# Tuning an antibody Fv against a Bacillota resolvase

Target, a resolvase from Bacillota (possibly a single domain): MTKYGYARVSTASQSTKEQIQQLLENGVEKNIFSEKFTGTKRDRPKFNQLLDCLKPGDEIVVTELDRFARNTREALEIIEPLLDDNVTIKVLNLGTIENTSGE

Starting antibody Fv: VH: EVKLVESGGGLVKPGGSLKLSCAASGFEFEYYRMSWVRQTADKRLEWVASIRASGKTHYSGSVKGRFTISRDIARNILYLQMSSLRSEDTAMYYCARSKIALKPLEYWGQGTLVTVSA VL: DVVVTQTPLSLPVSLGDQASISCRSSQSVTDSNGNTYLEWYLQKPGQSPKLLIYKGSKLASGVPDRFSGSGSGTDFTLKISRVEAEDLGVYYCFQTFTDPETFGGGTKLEIK

The site is largely helical. Target F47, L51, I78 and L82 offer hydrophobic surface, with N48, Q49 and the acidic D52, E74, E77 and D85 supplying polar groups. Loops add R42, R44 and L54 through P56. The starting Fv engages through its three heavy-chain CDRs, and numbering runs sequentially along each chain.

Every verdict on binding comes from assessing a predicted interface, so structures and outcomes alike are computed, not measured. Each step modifies the best design so far, the incumbent.

## 1. Heavy-chain R52M

R52M ranks higher and becomes the incumbent. Both side chains pack against target D52 in this CDR-H2 position, and the arginine makes no salt bridge. Methionine may provide the same packing without the cost of shielding a charge from water. Heavy-chain Y31 also gains a hydrogen bond to target R44.

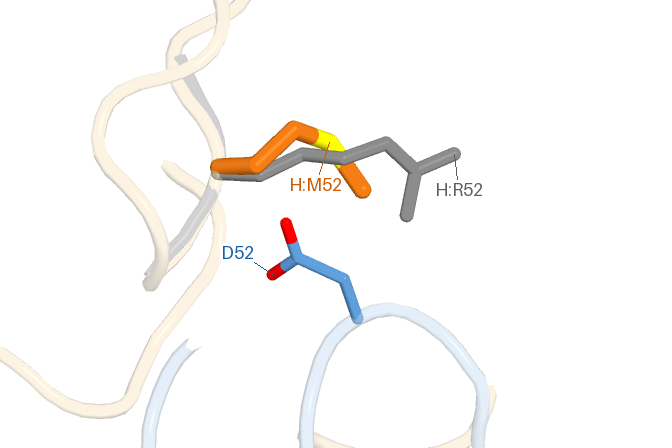
Heavy-chain R52M beside target D52, with the old side chain gray, the new one orange and target residues blue. Each close-up shows one of several predicted models, with close polar atoms joined by dashes; only those that persist from model to model count as bonds in the text.

## 2. Light-chain N33I

N33I leaves the ranking about level and is dropped. Neither residue in this CDR-L1 position holds a steady target contact, so the added hydrophobic surface has no obvious partner.

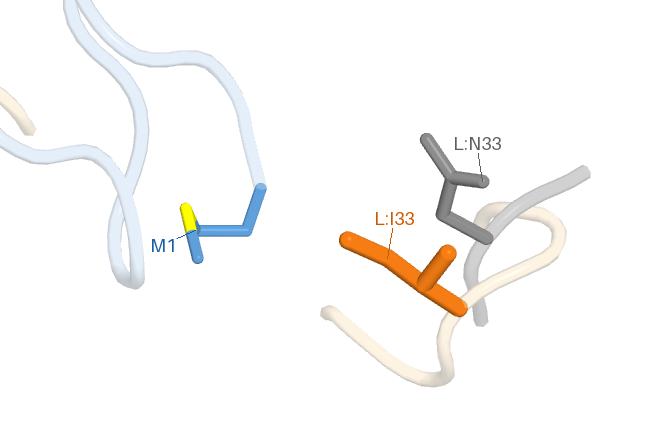
Light-chain N33I with target M1.

## 3. Heavy-chain L102S

L102S is predicted to strengthen binding and is kept. Leucine in CDR-H3 only packs against target P56. Serine preserves that contact and hydrogen-bonds to target D85 through both side chain and backbone. A small hydroxyl suits a carboxylate, which probably explains the gain, although heavy-chain Y31 loses its bond to target R44.

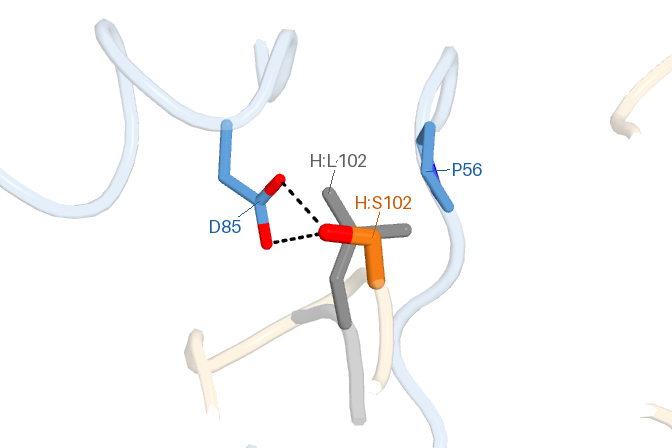
Heavy-chain L102S with target P56 and D85.

## 4. Heavy-chain Y31L/S54Q/S102R

Y31L/S54Q/S102R ranks far lower and is discarded. In the incumbent, heavy-chain Y31 covers target F47, L51 and I78, while the two serines bond to target D52 and D85. The variant has no reliable modelled placement, and the blame cannot be divided among its replacements.

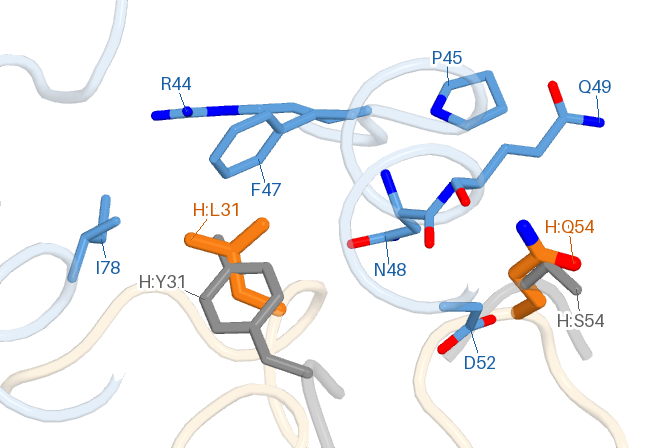
Heavy-chain Y31L and S54Q with target residues including F47, D52 and I78.

## 5. Heavy-chain A101V

With A101V, predicted binding weakens, so alanine stays. Valine retains this CDR-H3 position's contacts with target L54, K55, P56 and D85 and adds V87, while heavy-chain E28 loses its salt bridge to target R42. The branched side chain may fit awkwardly, but the contacts do not settle the cause.

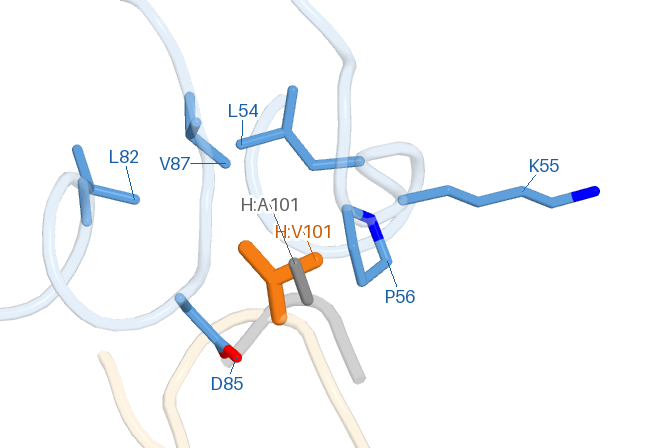
Heavy-chain A101V among target L54, K55, P56, D85 and V87.

## 6. Heavy-chain E28D

E28D makes little difference to the ranking and is not kept. Glutamate in CDR-H1 pairs with target R42 but also lies near the like-charged E77. The shorter aspartate has no steady contact, so an attraction and a repulsion may vanish together.

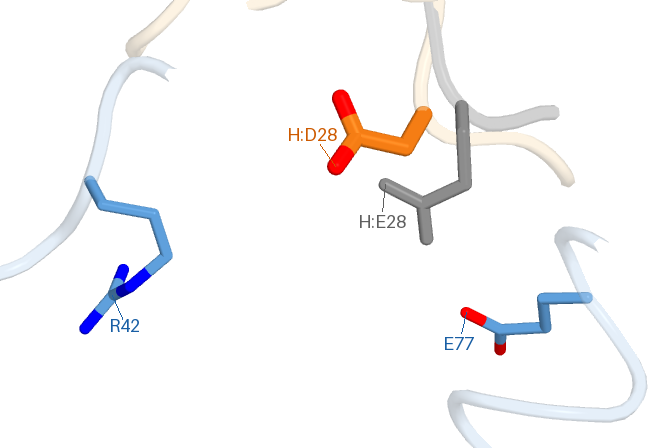
Heavy-chain E28D with target R42 and E77.

## 7. Heavy-chain S54G/K99W and light-chain N33D

Heavy-chain S54G/K99W with light-chain N33D is predicted to weaken binding sharply, and the incumbent stands. Glycine removes a hydroxyl that bonds to target D52, and tryptophan replaces a lysine resting against target D85. Light-chain N33 only grazes target M1 beforehand. No dependable binding geometry emerges, and no single cause is isolated.

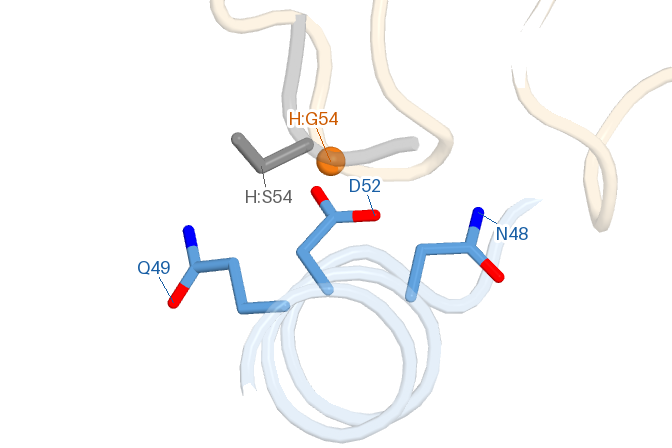
Heavy-chain S54G with target N48, Q49 and D52.

## 8. Heavy-chain E28I/E30D/S54Q

E28I/E30D/S54Q ranks higher, and all three replacements carry forward. On the heavy chain, I28 gives up the salt bridge to target R42 and packs against E77 without a charge conflict. D30 keeps a hydrogen bond to target N48 and adds one through the backbone. Q54 preserves serine's bonds to target D52 and adds packing there. Heavy-chain Y31 also regains its bond to target R44. The credit belongs to the set, though Q54 evidently need not cause the collapse seen in step 4.

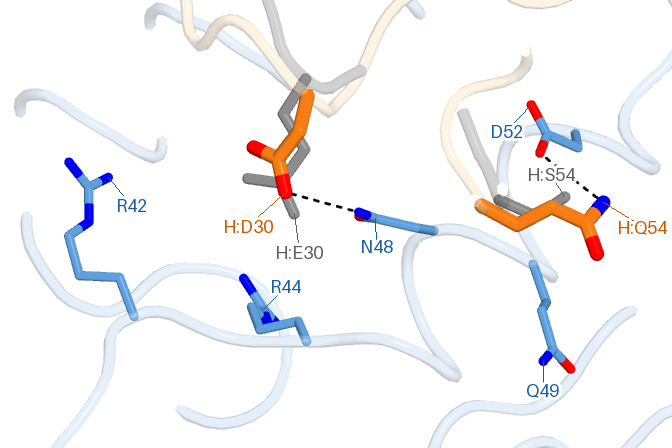
Heavy-chain S54Q and E30D with target residues including N48, Q49 and D52.

## 9. Light-chain Y37R

The ranking hardly moves with Y37R, which is set aside. Tyrosine in CDR-L1 just brushes target K55, and arginine finds no steady partner. Light-chain S32 and N33 pick up contacts with target K55, and N33 also with D58, without a net predicted benefit.

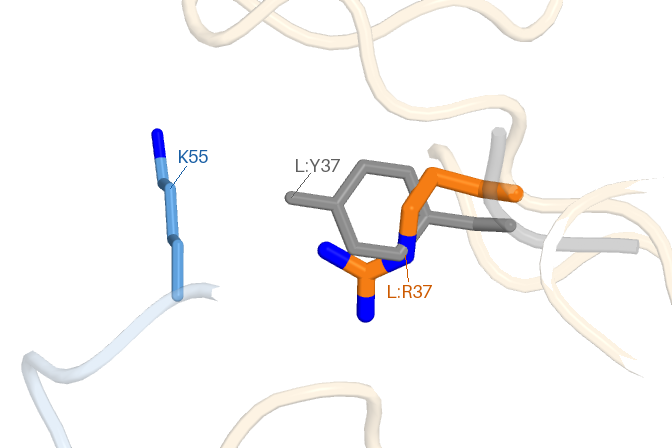
Light-chain Y37R with target K55.

## 10. Heavy-chain A53Y

A53Y ranks much lower and is discarded. Alanine in CDR-H2 makes backbone hydrogen bonds to target N48 and D52. Tyrosine packs against N48, L51 and D52 but loses both bonds, and heavy-chain D30 loses its bonds to target N48 too. The rigid ring seems to displace this polar network, and new heavy-chain contacts with target R42 do not compensate.

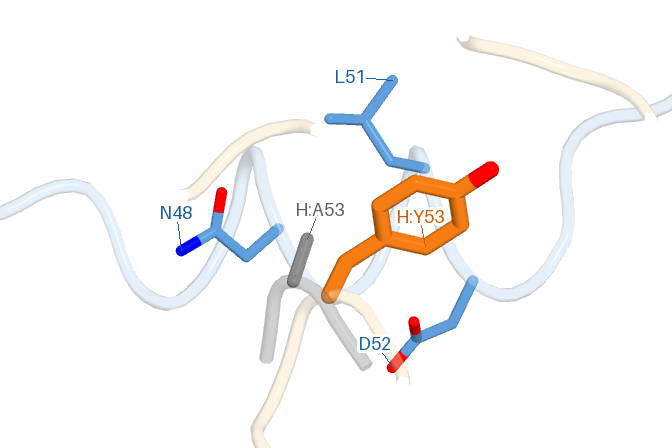
Heavy-chain A53Y with target N48, L51 and D52.

## 11. Heavy-chain Y31R

Y31R ranks about even with the incumbent, so tyrosine stays. Its CDR-H1 ring packs against target F47, N48, L51 and I78, and it hydrogen-bonds to R44 and E74. Arginine still covers F47 and L51 and bonds to N48, perhaps offsetting the lost contacts and its closeness to the positive target R44.

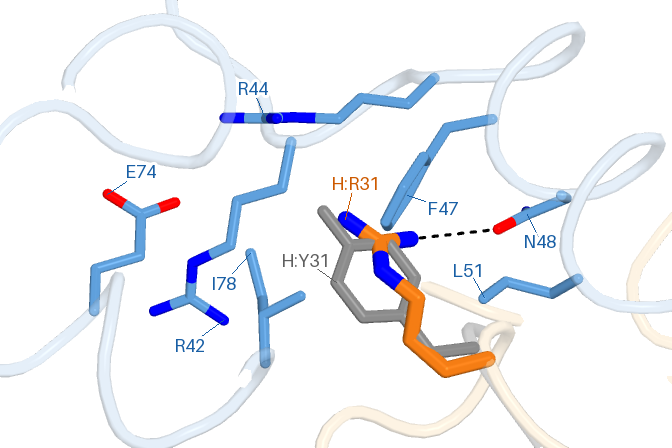
Heavy-chain Y31R with target residues including R44, F47, N48 and L51.

## 12. Heavy-chain Y31F/A53K and light-chain K55R

Predicted binding is essentially unchanged by heavy-chain Y31F/A53K with light-chain K55R, and none is kept. Heavy-chain F31 retains the ring packing without tyrosine's hydrogen bonds. Light-chain R55 rests on target P56 as lysine does. Heavy-chain K53 preserves the backbone bonds that tyrosine loses in step 10 and adds a salt bridge to target D52. A flexible side chain apparently fits there, though gains and losses could be cancelling.

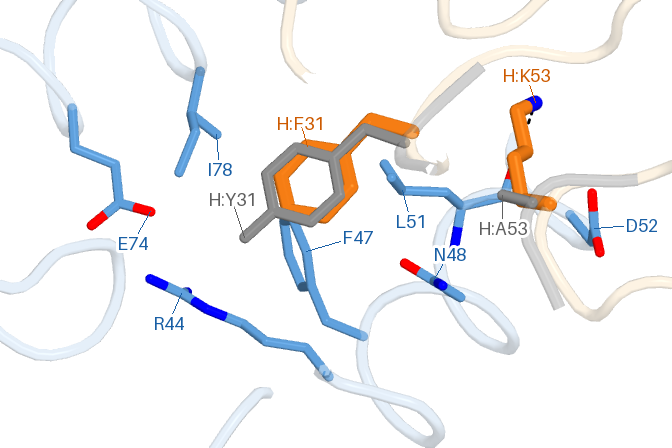
Heavy-chain Y31F and A53K with target residues including F47, N48, L51 and D52.

## 13. Heavy-chain M52R/I100W/S102R

M52R/I100W/S102R ranks far below the incumbent and is dropped. It reverses step 1, enlarges the isoleucine lying against target L51 and L82, and removes the hydroxyl bonded to target D85. The Fv no longer docks convincingly in the prediction. Crowding in CDR-H3 is plausible, and S102R also features in step 4, but it is never tested alone.

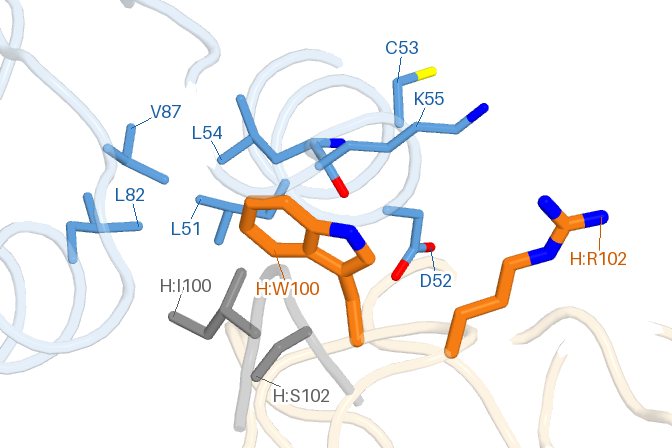
Heavy-chain I100W and S102R laid onto the earlier design's pose, with target residues including L51, L54 and L82.

## 14. Heavy-chain I28E/M52R/Q54S

I28E/M52R/Q54S is predicted to weaken binding and is not adopted. Heavy-chain E28 returns beside target E77, now without a salt bridge. Heavy-chain R52 again only packs against target D52, while S54 keeps its bonds to that residue. Heavy-chain D30 loses its backbone bond to target N48. The decline agrees with steps 1 and 8, without singling out one replacement.

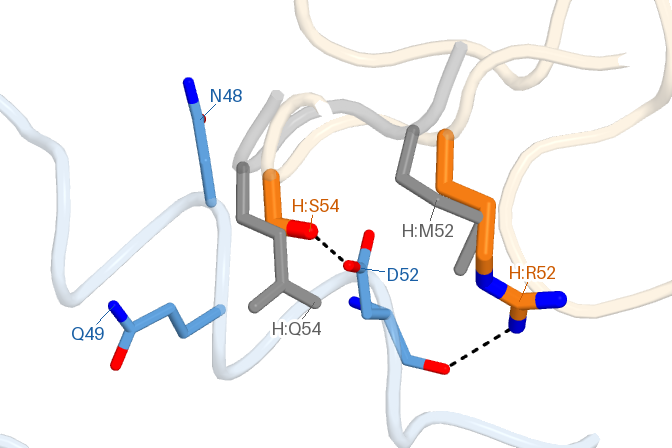
Heavy-chain Q54S and M52R with target N48, Q49 and D52.

## 15. Heavy-chain Q54S

On its own, Q54S ranks about the same, and glutamine remains. Serine gives up some packing on target D52 but keeps the hydrogen bonds and the Q49 contact. This suggests that the changes in steps 8 and 14 arise mainly from the other replacements.

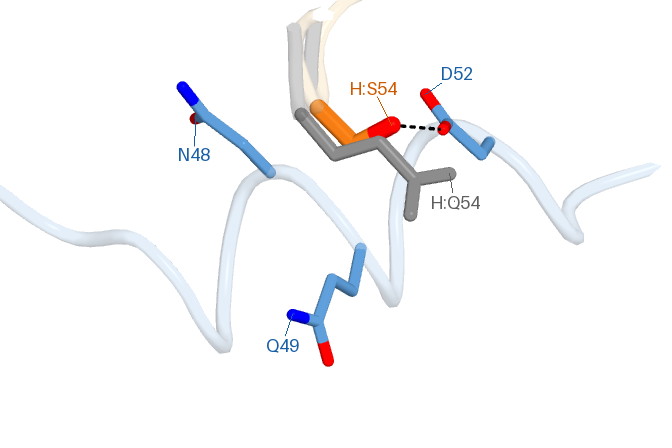
Heavy-chain Q54S with target N48, Q49 and D52.

## 16. Light-chain K55T

K55T has no appreciable effect on predicted binding and is dropped. Lysine in CDR-L2 touches target P56, whereas the shorter threonine makes no lasting contact. That peripheral packing appears dispensable.

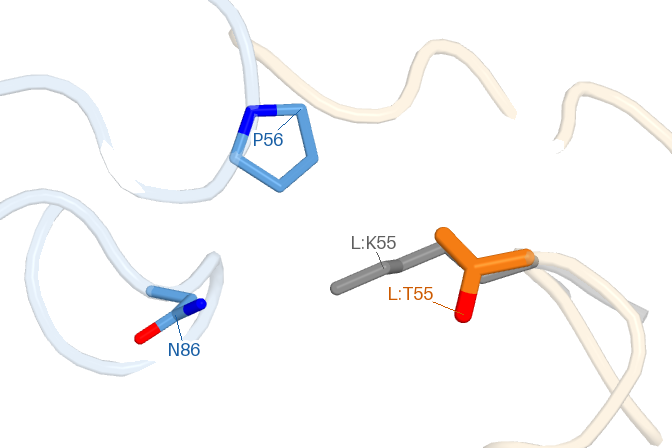
Light-chain K55T with target P56 and N86.

## 17. Heavy-chain Y31F

Y31F ranks level with the incumbent, which is retained. Phenylalanine loses the hydrogen bonds to target R44 and E74 but still covers F47, L51 and I78. The hydroxyl therefore seems to contribute little.

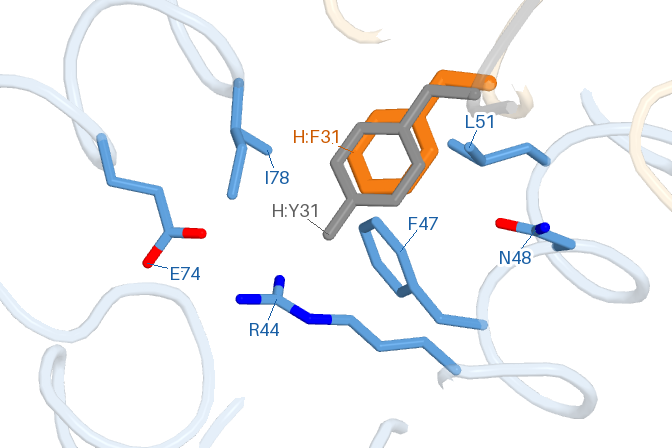
Heavy-chain Y31F with target residues including R44, F47, L51, E74 and I78.

## What the predictions favor

The best design comes from step 8 and carries heavy-chain E28I/E30D/R52M/S54Q/L102S. It ranks far higher than the start, with a confidently modelled interface.

Final Fv: VH: EVKLVESGGGLVKPGGSLKLSCAASGFIFDYYRMSWVRQTADKRLEWVASIMAQGKTHYSGSVKGRFTISRDIARNILYLQMSSLRSEDTAMYYCARSKIASKPLEYWGQGTLVTVSA VL: DVVVTQTPLSLPVSLGDQASISCRSSQSVTDSNGNTYLEWYLQKPGQSPKLLIYKGSKLASGVPDRFSGSGSGTDFTLKISRVEAEDLGVYYCFQTFTDPETFGGGTKLEIK

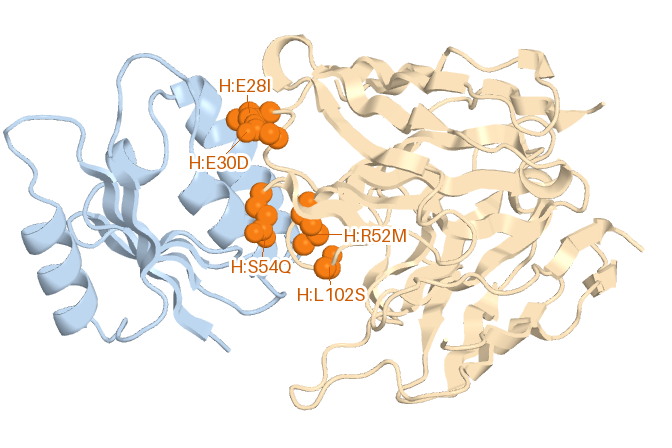
The final complex, with the target pale blue, the binder pale orange and side chains that differ from the start as orange spheres.

The heavy chain carries the predicted interface, and the light-chain replacements tested alone change little. In CDR-H1, the predictions favor a side chain at 31 that covers target F47 and L51, whether tyrosine, phenylalanine or arginine. They also favor I28 by target E77 and D30 by target N48, although those two are only introduced together.

In CDR-H2, methionine is preferred to arginine at 52. Position 53 should preserve the backbone bonds to target N48 and D52, and serine or glutamine at 54 can bond to target D52. In CDR-H3, the favored arrangement has I100 against target L51 and L82, a small alanine at 101 and serine at 102 bonding to target D85.

Avoid heavy-chain Y53 and V101, both of which add packing yet rank lower. Treat heavy-chain W99, W100 and R102 with caution, since they appear only in combinations that lose a reliable modelled fit.